Minibinder mutations against UPF0235 protein H0W84_05565

The target was UPF0235 protein H0W84_05565, from Bacteroidota.

Target sequence: MKRLDKNTMIPLIVKIKPGAFKDEISVDAEENWIIKIKGKSIDGEANIYLIKFLATEFDLRKSDIVLEKGLTSRFKKINVNIDQARFEKLVEKYKK

Starting binder: SEEEEEEEEENLDEEELEERLVFLKQMKRYLLRLRRKVPDNSPSARLYDKMIIRIDIQIEKAKAILARRRARNKKKGKKKQQN

This is the structural model for those sequences.
Amino acid sequence: MKRLDKNTMIPLIVKIKPGAFKDEISVDAEENWIIKIKGKSIDGEANIYLIKFLATEFDLRKSDIVLEKGLTSRFKKINVNIDQARFEKLVEKYKK
Amino acid sequence: SEEEEEEEEENLDEEELEERLVFLKQMKRYLLRLRRKVPDNSPSARLYDKMIIRIDIQIEKAKAILARRRARNKKKGKKKQQN
């Protein structure tokens, strides 16, 4: 019997805080995502860096993370292709 | 707690609250599209419904904070014009 881990597309709004001392993810009580990154750049290279960071942190492929163009550099919309059980574990892992 | 969440949103300035509100509304529209693509009793449907409820709560809280800030800013603006 093959295990069927059914992934679903989970959209997130993330607030980016550039210029941080280290890369860090946290989730507040409303499940809002705050992502601190060390770099100060908000461009295509920074977006590639963010996708790599998230893929590593979430233990996903980079293709499972789609960063959509944000309205401002402070807030970005991402789509994460992940099964629900794993997503719930990520929320608990990063909750303060 | 809801009090802690309101305090965090009250720490945002008006421009940041407007930006947050725009993204929340866009997210809600996207979640509604995803919701329509899945069966009503599916695990994905339950997840999307939960997320939509949370998004609606966040939208209403942000709108309430903006309304309070705008009422306060109108008072400051009138005083500024008088001076």

All structures and changes in binding described here were computed, not measured.

Round 1. The binder received glutamate in place of Phe23 and tyrosine in place of Met27, both in helix 2. The starting design had no reliable pose, so their contacts were unknown. With these mutations, the predictions suggested, it might well bind less avidly. Its placement stayed uncertain, and both were dropped.

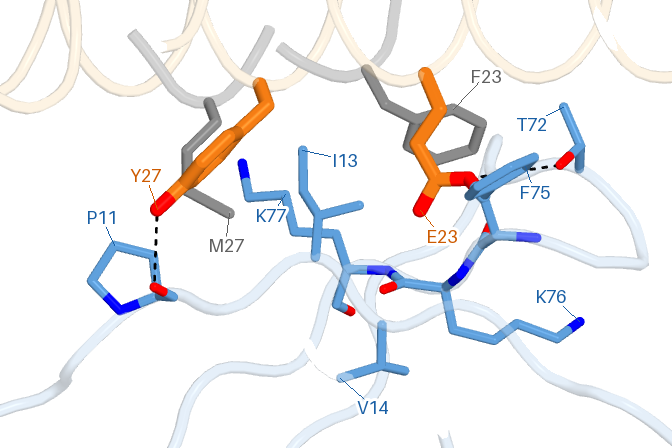
Glu23 and Tyr27 near target Pro11, Ile13 and Phe75, with old side chains gray, new ones orange and target residues blue. Only one of the repeated predictions is pictured each time, with dashes for its possible hydrogen bonds; a bond that most other predictions lack is treated as absent in the text.

Round 2. Next came arginine in place of Glu19, lysine in place of Phe23 and, in helix 3, isoleucine in place of Pro43, none with known contacts. Swapping these in gave a weaker predicted binder. No dependable pose emerged to explain why, and the starting design remained the best.

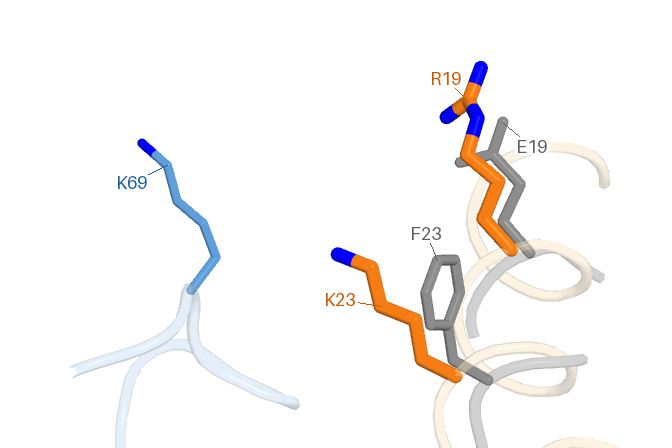
Lys23 and Arg19 with target Lys69, the old binder overlaid on the new pose.

Round 3. The binder took isoleucine in place of Leu24 and tyrosine in place of Leu47, again with no established contacts. Against the starting design, predicted binding was about unchanged. The pose remained unresolved, and neither was kept.

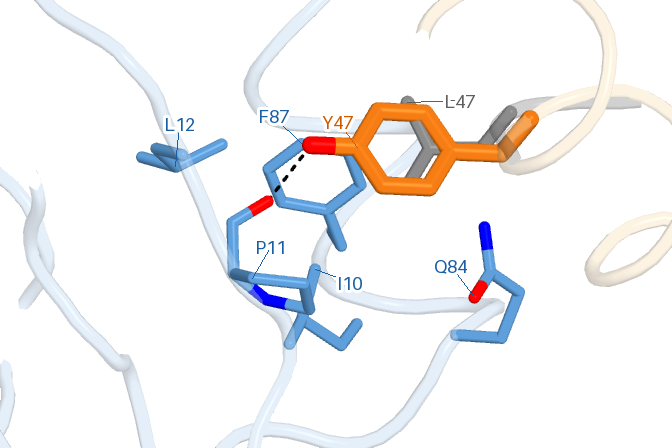
Tyr47 near target Ile10, Gln84 and Phe87, the old binder overlaid on the new pose.

Round 4. Aspartate went in place of Tyr30, a helix 2 residue whose partners were unknown. Following this mutation, the complex showed improved predicted binding, and Asp30 was kept. A credible pose appeared, with Asp30 salt-bridged to target Lys77. That pairing probably helped fix the helix in position, despite the like charge of target Glu68 nearby.

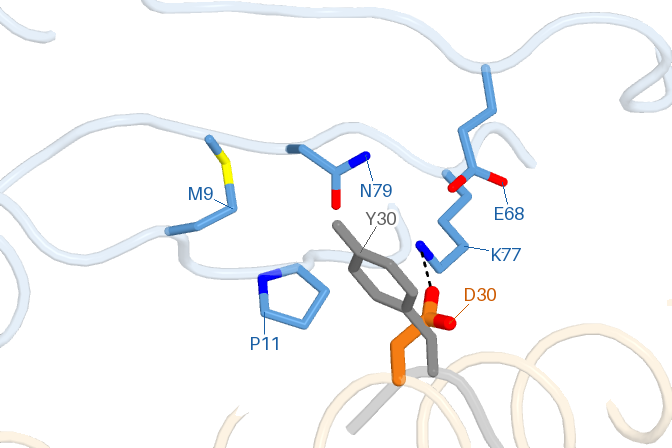
Asp30 in place of tyrosine, with target Pro11, Glu68 and Lys77.

Round 5. Alanine went in place of Gln26, which lay against target Lys77, and isoleucine in place of Tyr48, which hydrogen-bonded to the backbone of target Met9. With both included, the binder was expected to fall far below the best design so far. The pose became unreliable and both were rejected. Isoleucine cannot supply tyrosine's hydrogen bond, but this round could not apportion blame.

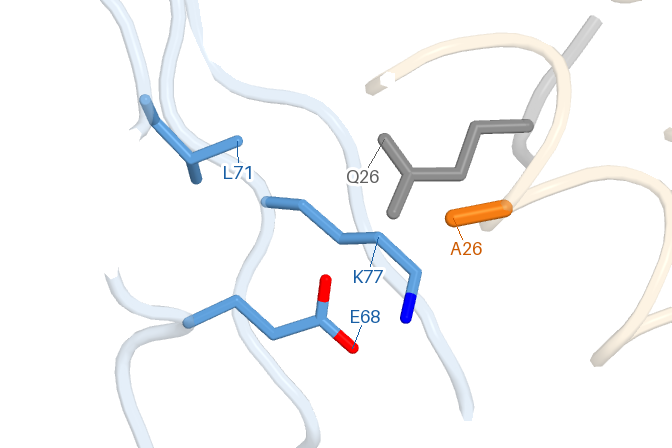
Ala26 in place of glutamine, with target Glu68, Leu71 and Lys77.

Round 6. The mutations were tyrosine in place of Leu12, a loop residue grazing target Lys15, and isoleucine in place of Leu24, which rested on target Ile13. With these, the modelled binder looked likely to bind more avidly, and both were carried forward. Tyr12 packed against Lys15, Ile24 only brushed Ile13, and binder Phe23 gained contact with target Lys76. An aromatic ring suits lysine's long hydrocarbon stem, although its contribution was not isolated.

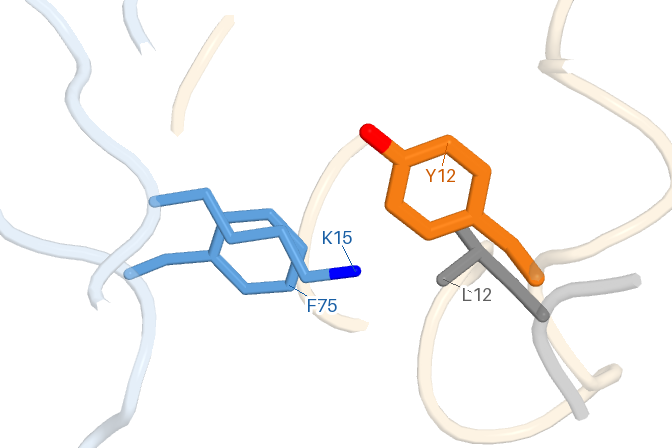
Tyr12 in place of leucine, with target Lys15 and Phe75.

Round 7. Phenylalanine went in place of Arg54, which packed against target Glu31 from helix 3 and formed a salt bridge with it. The swap left a weaker predicted binder and was discarded. Phe54 retained the packing but not the bridge, and several helix 2 contacts slipped. The acidic patch probably preferred a positive partner.

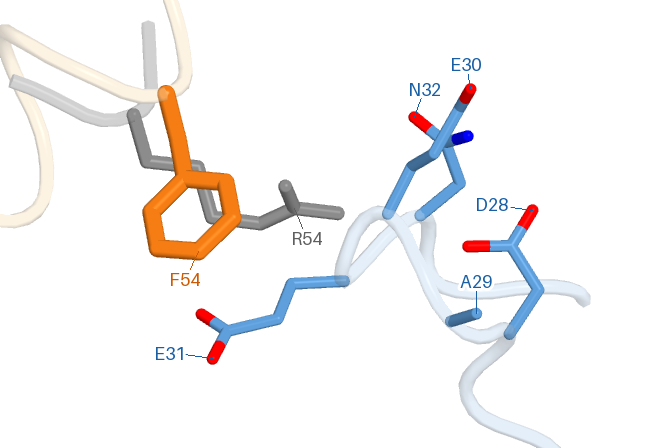
Phe54 in place of arginine, with target Glu30, Glu31 and Asn32.

Round 8. Alanine went in place of Phe23, which nestled among target Ile13, Lys69, Gly70, Phe75, Lys76 and Lys77. With it came asparagine in place of Gln58, which skimmed target Glu30 and Asn32, and arginine in place of Lys61, salt-bridged to Glu30. Against the best design so far, this was predicted to be a poorer binder, and none was kept. Ala23 reached only Ile13, while Asn58 and Arg61 preserved the earlier contacts, making the missing ring the likeliest cause.

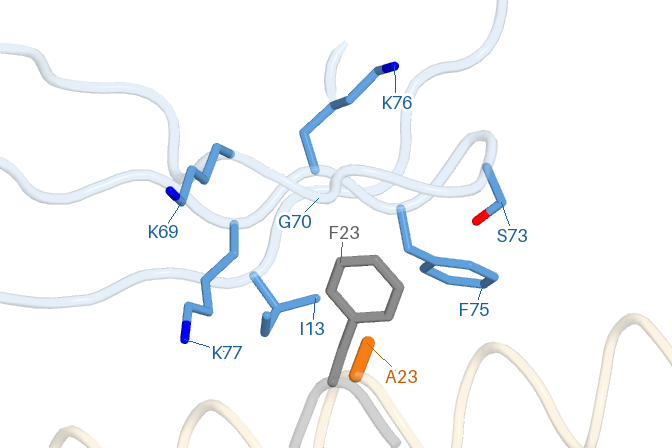
Ala23 in place of phenylalanine, with target Ile13, Lys69, Phe75 and Lys77.

Round 9. Leucine returned in place of Tyr12, which leaned on target Lys15, and alanine went in place of Leu47, which contacted target Ile10, Gln84 and Phe87. Following these mutations, the complex showed severely impaired predicted binding, so both were dropped. Leu12 had no lasting contact and Ala47 kept only Gln84. Lost nonpolar packing at either site could have contributed.

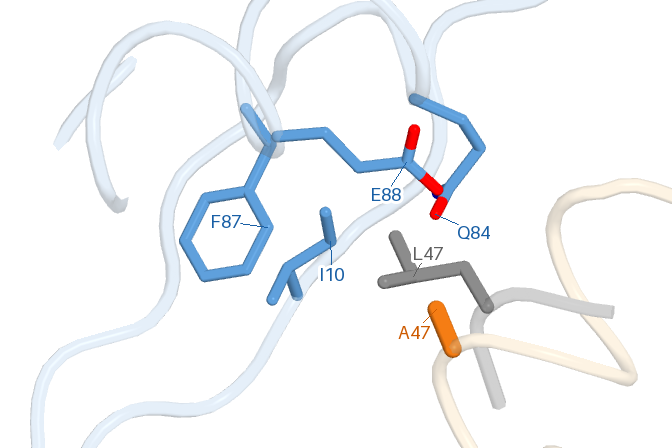
Ala47 in place of leucine, with target Ile10, Gln84 and Phe87.

Round 10. Asparagine went in place of Glu16, which salt-bridged target Lys15 and Arg74 and lay against Arg74 and Phe75. With it included, the binder was expected to underperform the best design so far, and it was rejected. Asn16 made no persistent contact, presumably because a short neutral amide could not pair as well with those positive charges.

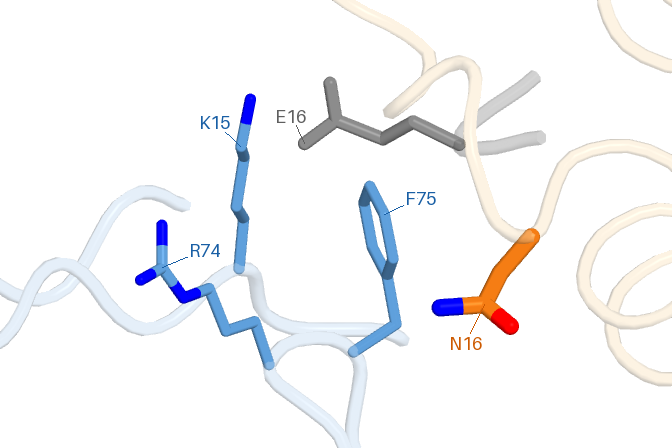
Asn16 in place of glutamate, with target Lys15, Arg74 and Phe75.

Round 11. Asparagine in place of the salt-bridging Glu16 was combined with alanine in place of Glu5 and phenylalanine in place of Glu9, helix 1 acids near target Glu30. With these, the binder seemed set to bind far less avidly in the model, and all were discarded. Ala5 grazed Glu30, Phe9 found no stable partner, and Asn16 retained only target Phe75. Any relief of repulsion apparently failed to offset the missing bridges, though the contacts did not explain so large a drop.

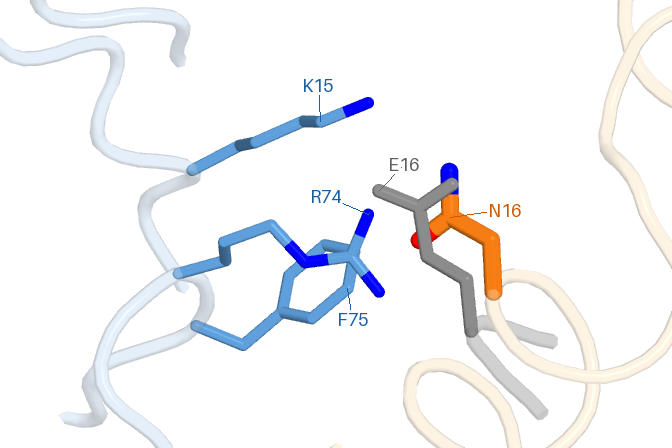
Asn16 in place of glutamate, beside target Lys15, Arg74 and Phe75.

Round 12. Aspartate went in place of Glu16, the partner of target Lys15, Arg74 and Phe75. After the swap, predicted binding was about equal to that of the best design so far, and Glu16 stayed. Asp16 maintained the salt bridges. Since similarly sized asparagine had fared worse, charge seemed more important than length here.

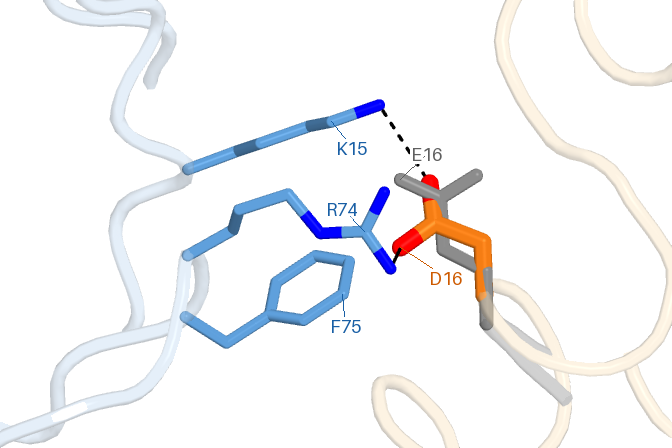
Asp16 in place of glutamate, with target Lys15, Arg74 and Phe75.

Round 13. Aspartate went in place of Glu19, which hydrogen-bonded to target Ser73 and touched Phe75, and histidine in place of Leu34, which covered target Met9 and Pro11. Against the best design so far, the pair was predicted to make a much poorer binder and was dropped. No trustworthy pose remained. Polar histidine may have suited that greasy surface badly, but it was not tested alone.

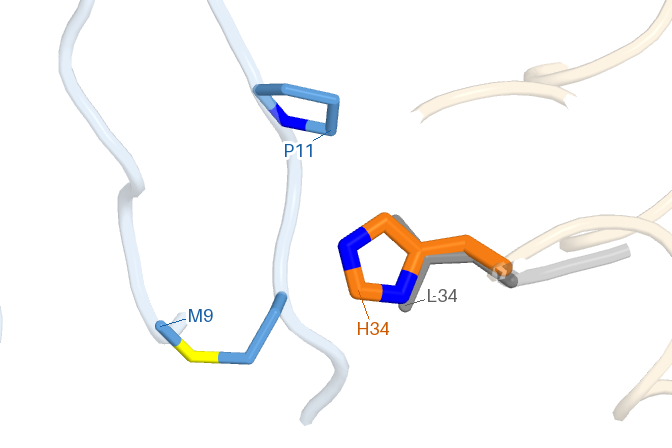
His34 in place of leucine, with target Met9 and Pro11.

Round 14. Tyrosine went in place of Arg20, which hydrogen-bonded to target Asn32 and touched Phe75. Alongside came serine in place of Gln26, against target Lys77, and arginine in place of Lys50, salt-bridged to target Glu88. Following these mutations, the complex showed improved predicted binding, and all were kept. Tyr20 packed on target Ile13 and Phe75, Ser26 hydrogen-bonded to Lys77, and Arg50 preserved the bridge. Binder Met51 also reached target Phe87. Broader hydrophobic contact plausibly helped, though no single mutation could be credited.

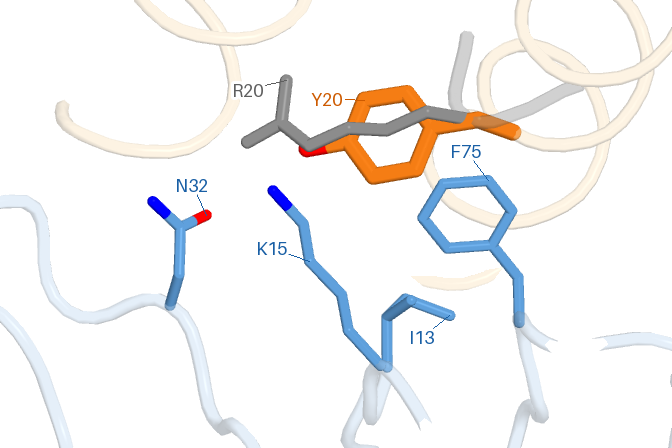
Tyr20 in place of arginine, with target Ile13, Asn32 and Phe75.

Round 15. Alanine went in place of Ser26, which hydrogen-bonded to and packed against target Lys77. With it included, the binder was expected to track the best design so far closely, and Ser26 stayed. Ala26 kept only the packing, so the hydrogen bond seemed dispensable. That pointed toward the Tyr48 mutation as round 5's problem, albeit in a different background.

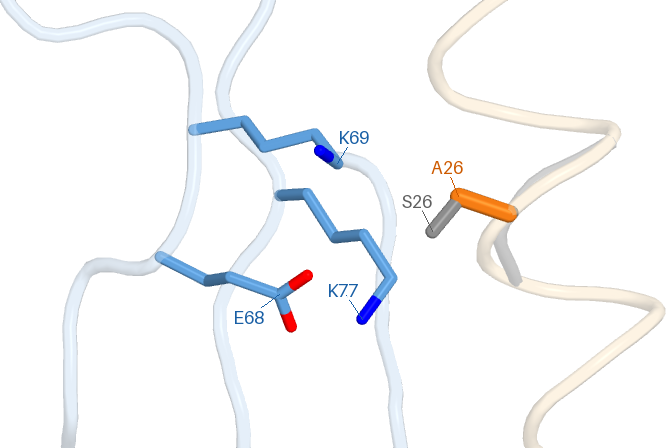
Ala26 in place of serine, with target Glu68, Lys69 and Lys77.

Round 16. Glutamine went in place of Leu31, which sat against target Pro11. With this mutation, the binder was predicted to bind far less avidly, and Leu31 was retained. The pose could no longer be trusted. Proline's ring offers an amide no hydrogen-bonding partner, so this spot probably needed a nonpolar residue.

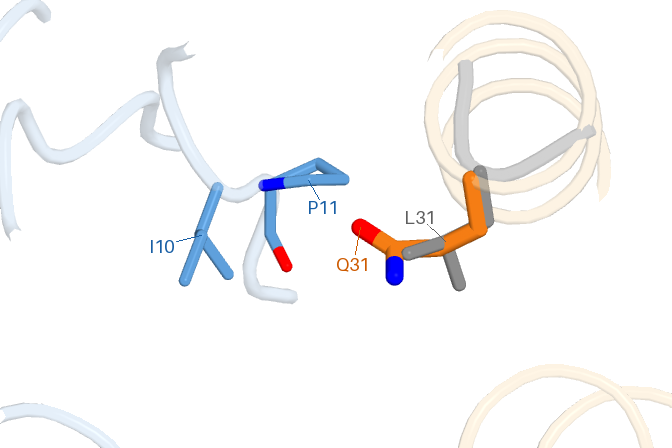
Gln31 in place of leucine, overlaid on the earlier pose with target Ile10 and Pro11.

Round 17. Phenylalanine went in place of Tyr12, by then resting on target Arg74 and Phe75, and alanine in place of Ser44, which contacted target Gln84. Swapping these in produced a weaker predicted binder, and both were dropped. Phe12 lost steady contact, while Ala44 only brushed target Thr8 and Gln84. Each mutation removed a hydroxyl, and either loss may have mattered.

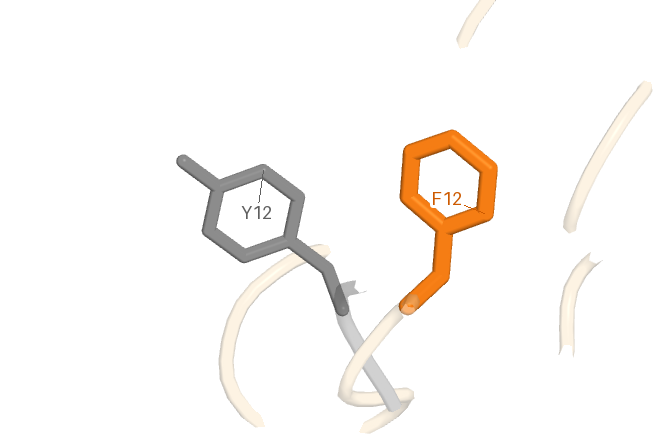
Phe12 in place of tyrosine, the old binder overlaid on the new pose, with no target residue near enough to draw.

Round 18. Glutamine went in place of Met27, which lay along target Pro11, Leu12 and Ile13, and asparagine in place of Gln58, which hydrogen-bonded to target Asn32 and the Glu30 backbone. Against the best design so far, this was predicted to be a better binder, and both were kept. Gln27 hydrogen-bonded to the Pro11 backbone while still packing on Pro11 and Ile13, and Asn58 retained only the backbone bond. Satisfying the target strand's backbone may have helped, though the mutations were not separated.

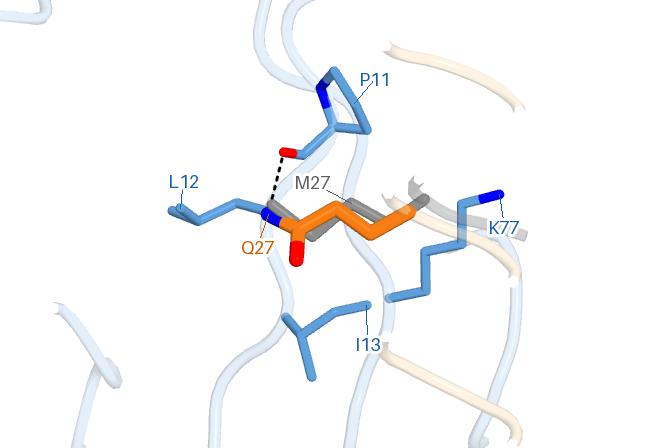
Gln27 in place of methionine, with target Pro11, Leu12 and Ile13.

Round 19. Aspartate went in place of Glu19, still engaging target Ser73 and Phe75, and arginine in place of Ile57, which had no regular target contact. Following these mutations, the complex showed essentially unchanged predicted binding, and neither was kept. Asp19 just reached Ser73, and Arg57 stayed unengaged. Glu19's contacts therefore looked expendable, making His34 the likelier culprit in round 13.

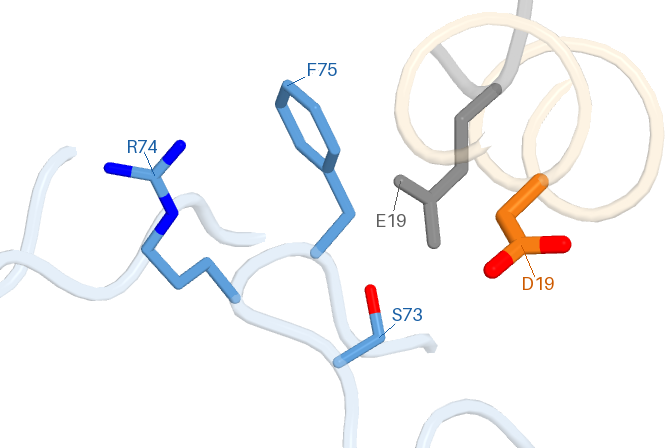
Asp19 in place of glutamate, with target Ser73, Arg74 and Phe75.

The overall best was the round 18 design, with a confidently modelled interface and far better predicted binding than the start. It carried Tyr12, Tyr20, Ile24, Ser26, Gln27, Asp30, Arg50 and Asn58.

Final binder: SEEEEEEEEENYDEEELEEYLVFIKSQKRDLLRLRRKVPDNSPSARLYDRMIIRIDINIEKAKAILARRRARNKKKGKKKQQN

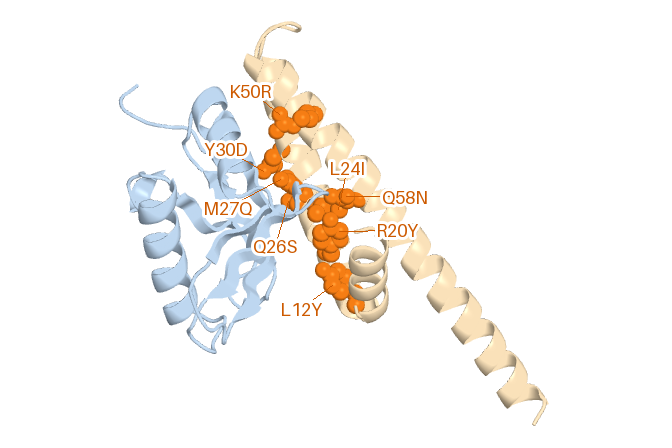
The final complex, with the target pale blue, the binder pale orange and mutated side chains as orange spheres.

The predictions favored nonpolar contact along the target's strands: aromatic rings at binder positions 20 and 23 around target Ile13 and Phe75, and leucines at 31 and 34 over the stretch from target Asn7 to Pro11. Binder Leu47 and Met51 covered target Phe87. Tyr12 near target Lys15 and Gln27 at the target Pro11 backbone also featured, though their support came from combined mutations.

Around that core, the predictions favored matching charges: an acid at binder position 16 for target Lys15 and Arg74, aspartate at 30 for target Lys77, and basic residues at 50, 54 and 61 for target Glu88, Glu31 and Glu30. Binder positions 19, 26 and 57 looked tolerant. The clearest things to avoid were neutralizing position 16, putting phenylalanine at 54 and making 31 polar, while shrinking Phe23 or Leu47, or replacing Leu34 or Tyr48, also looked risky.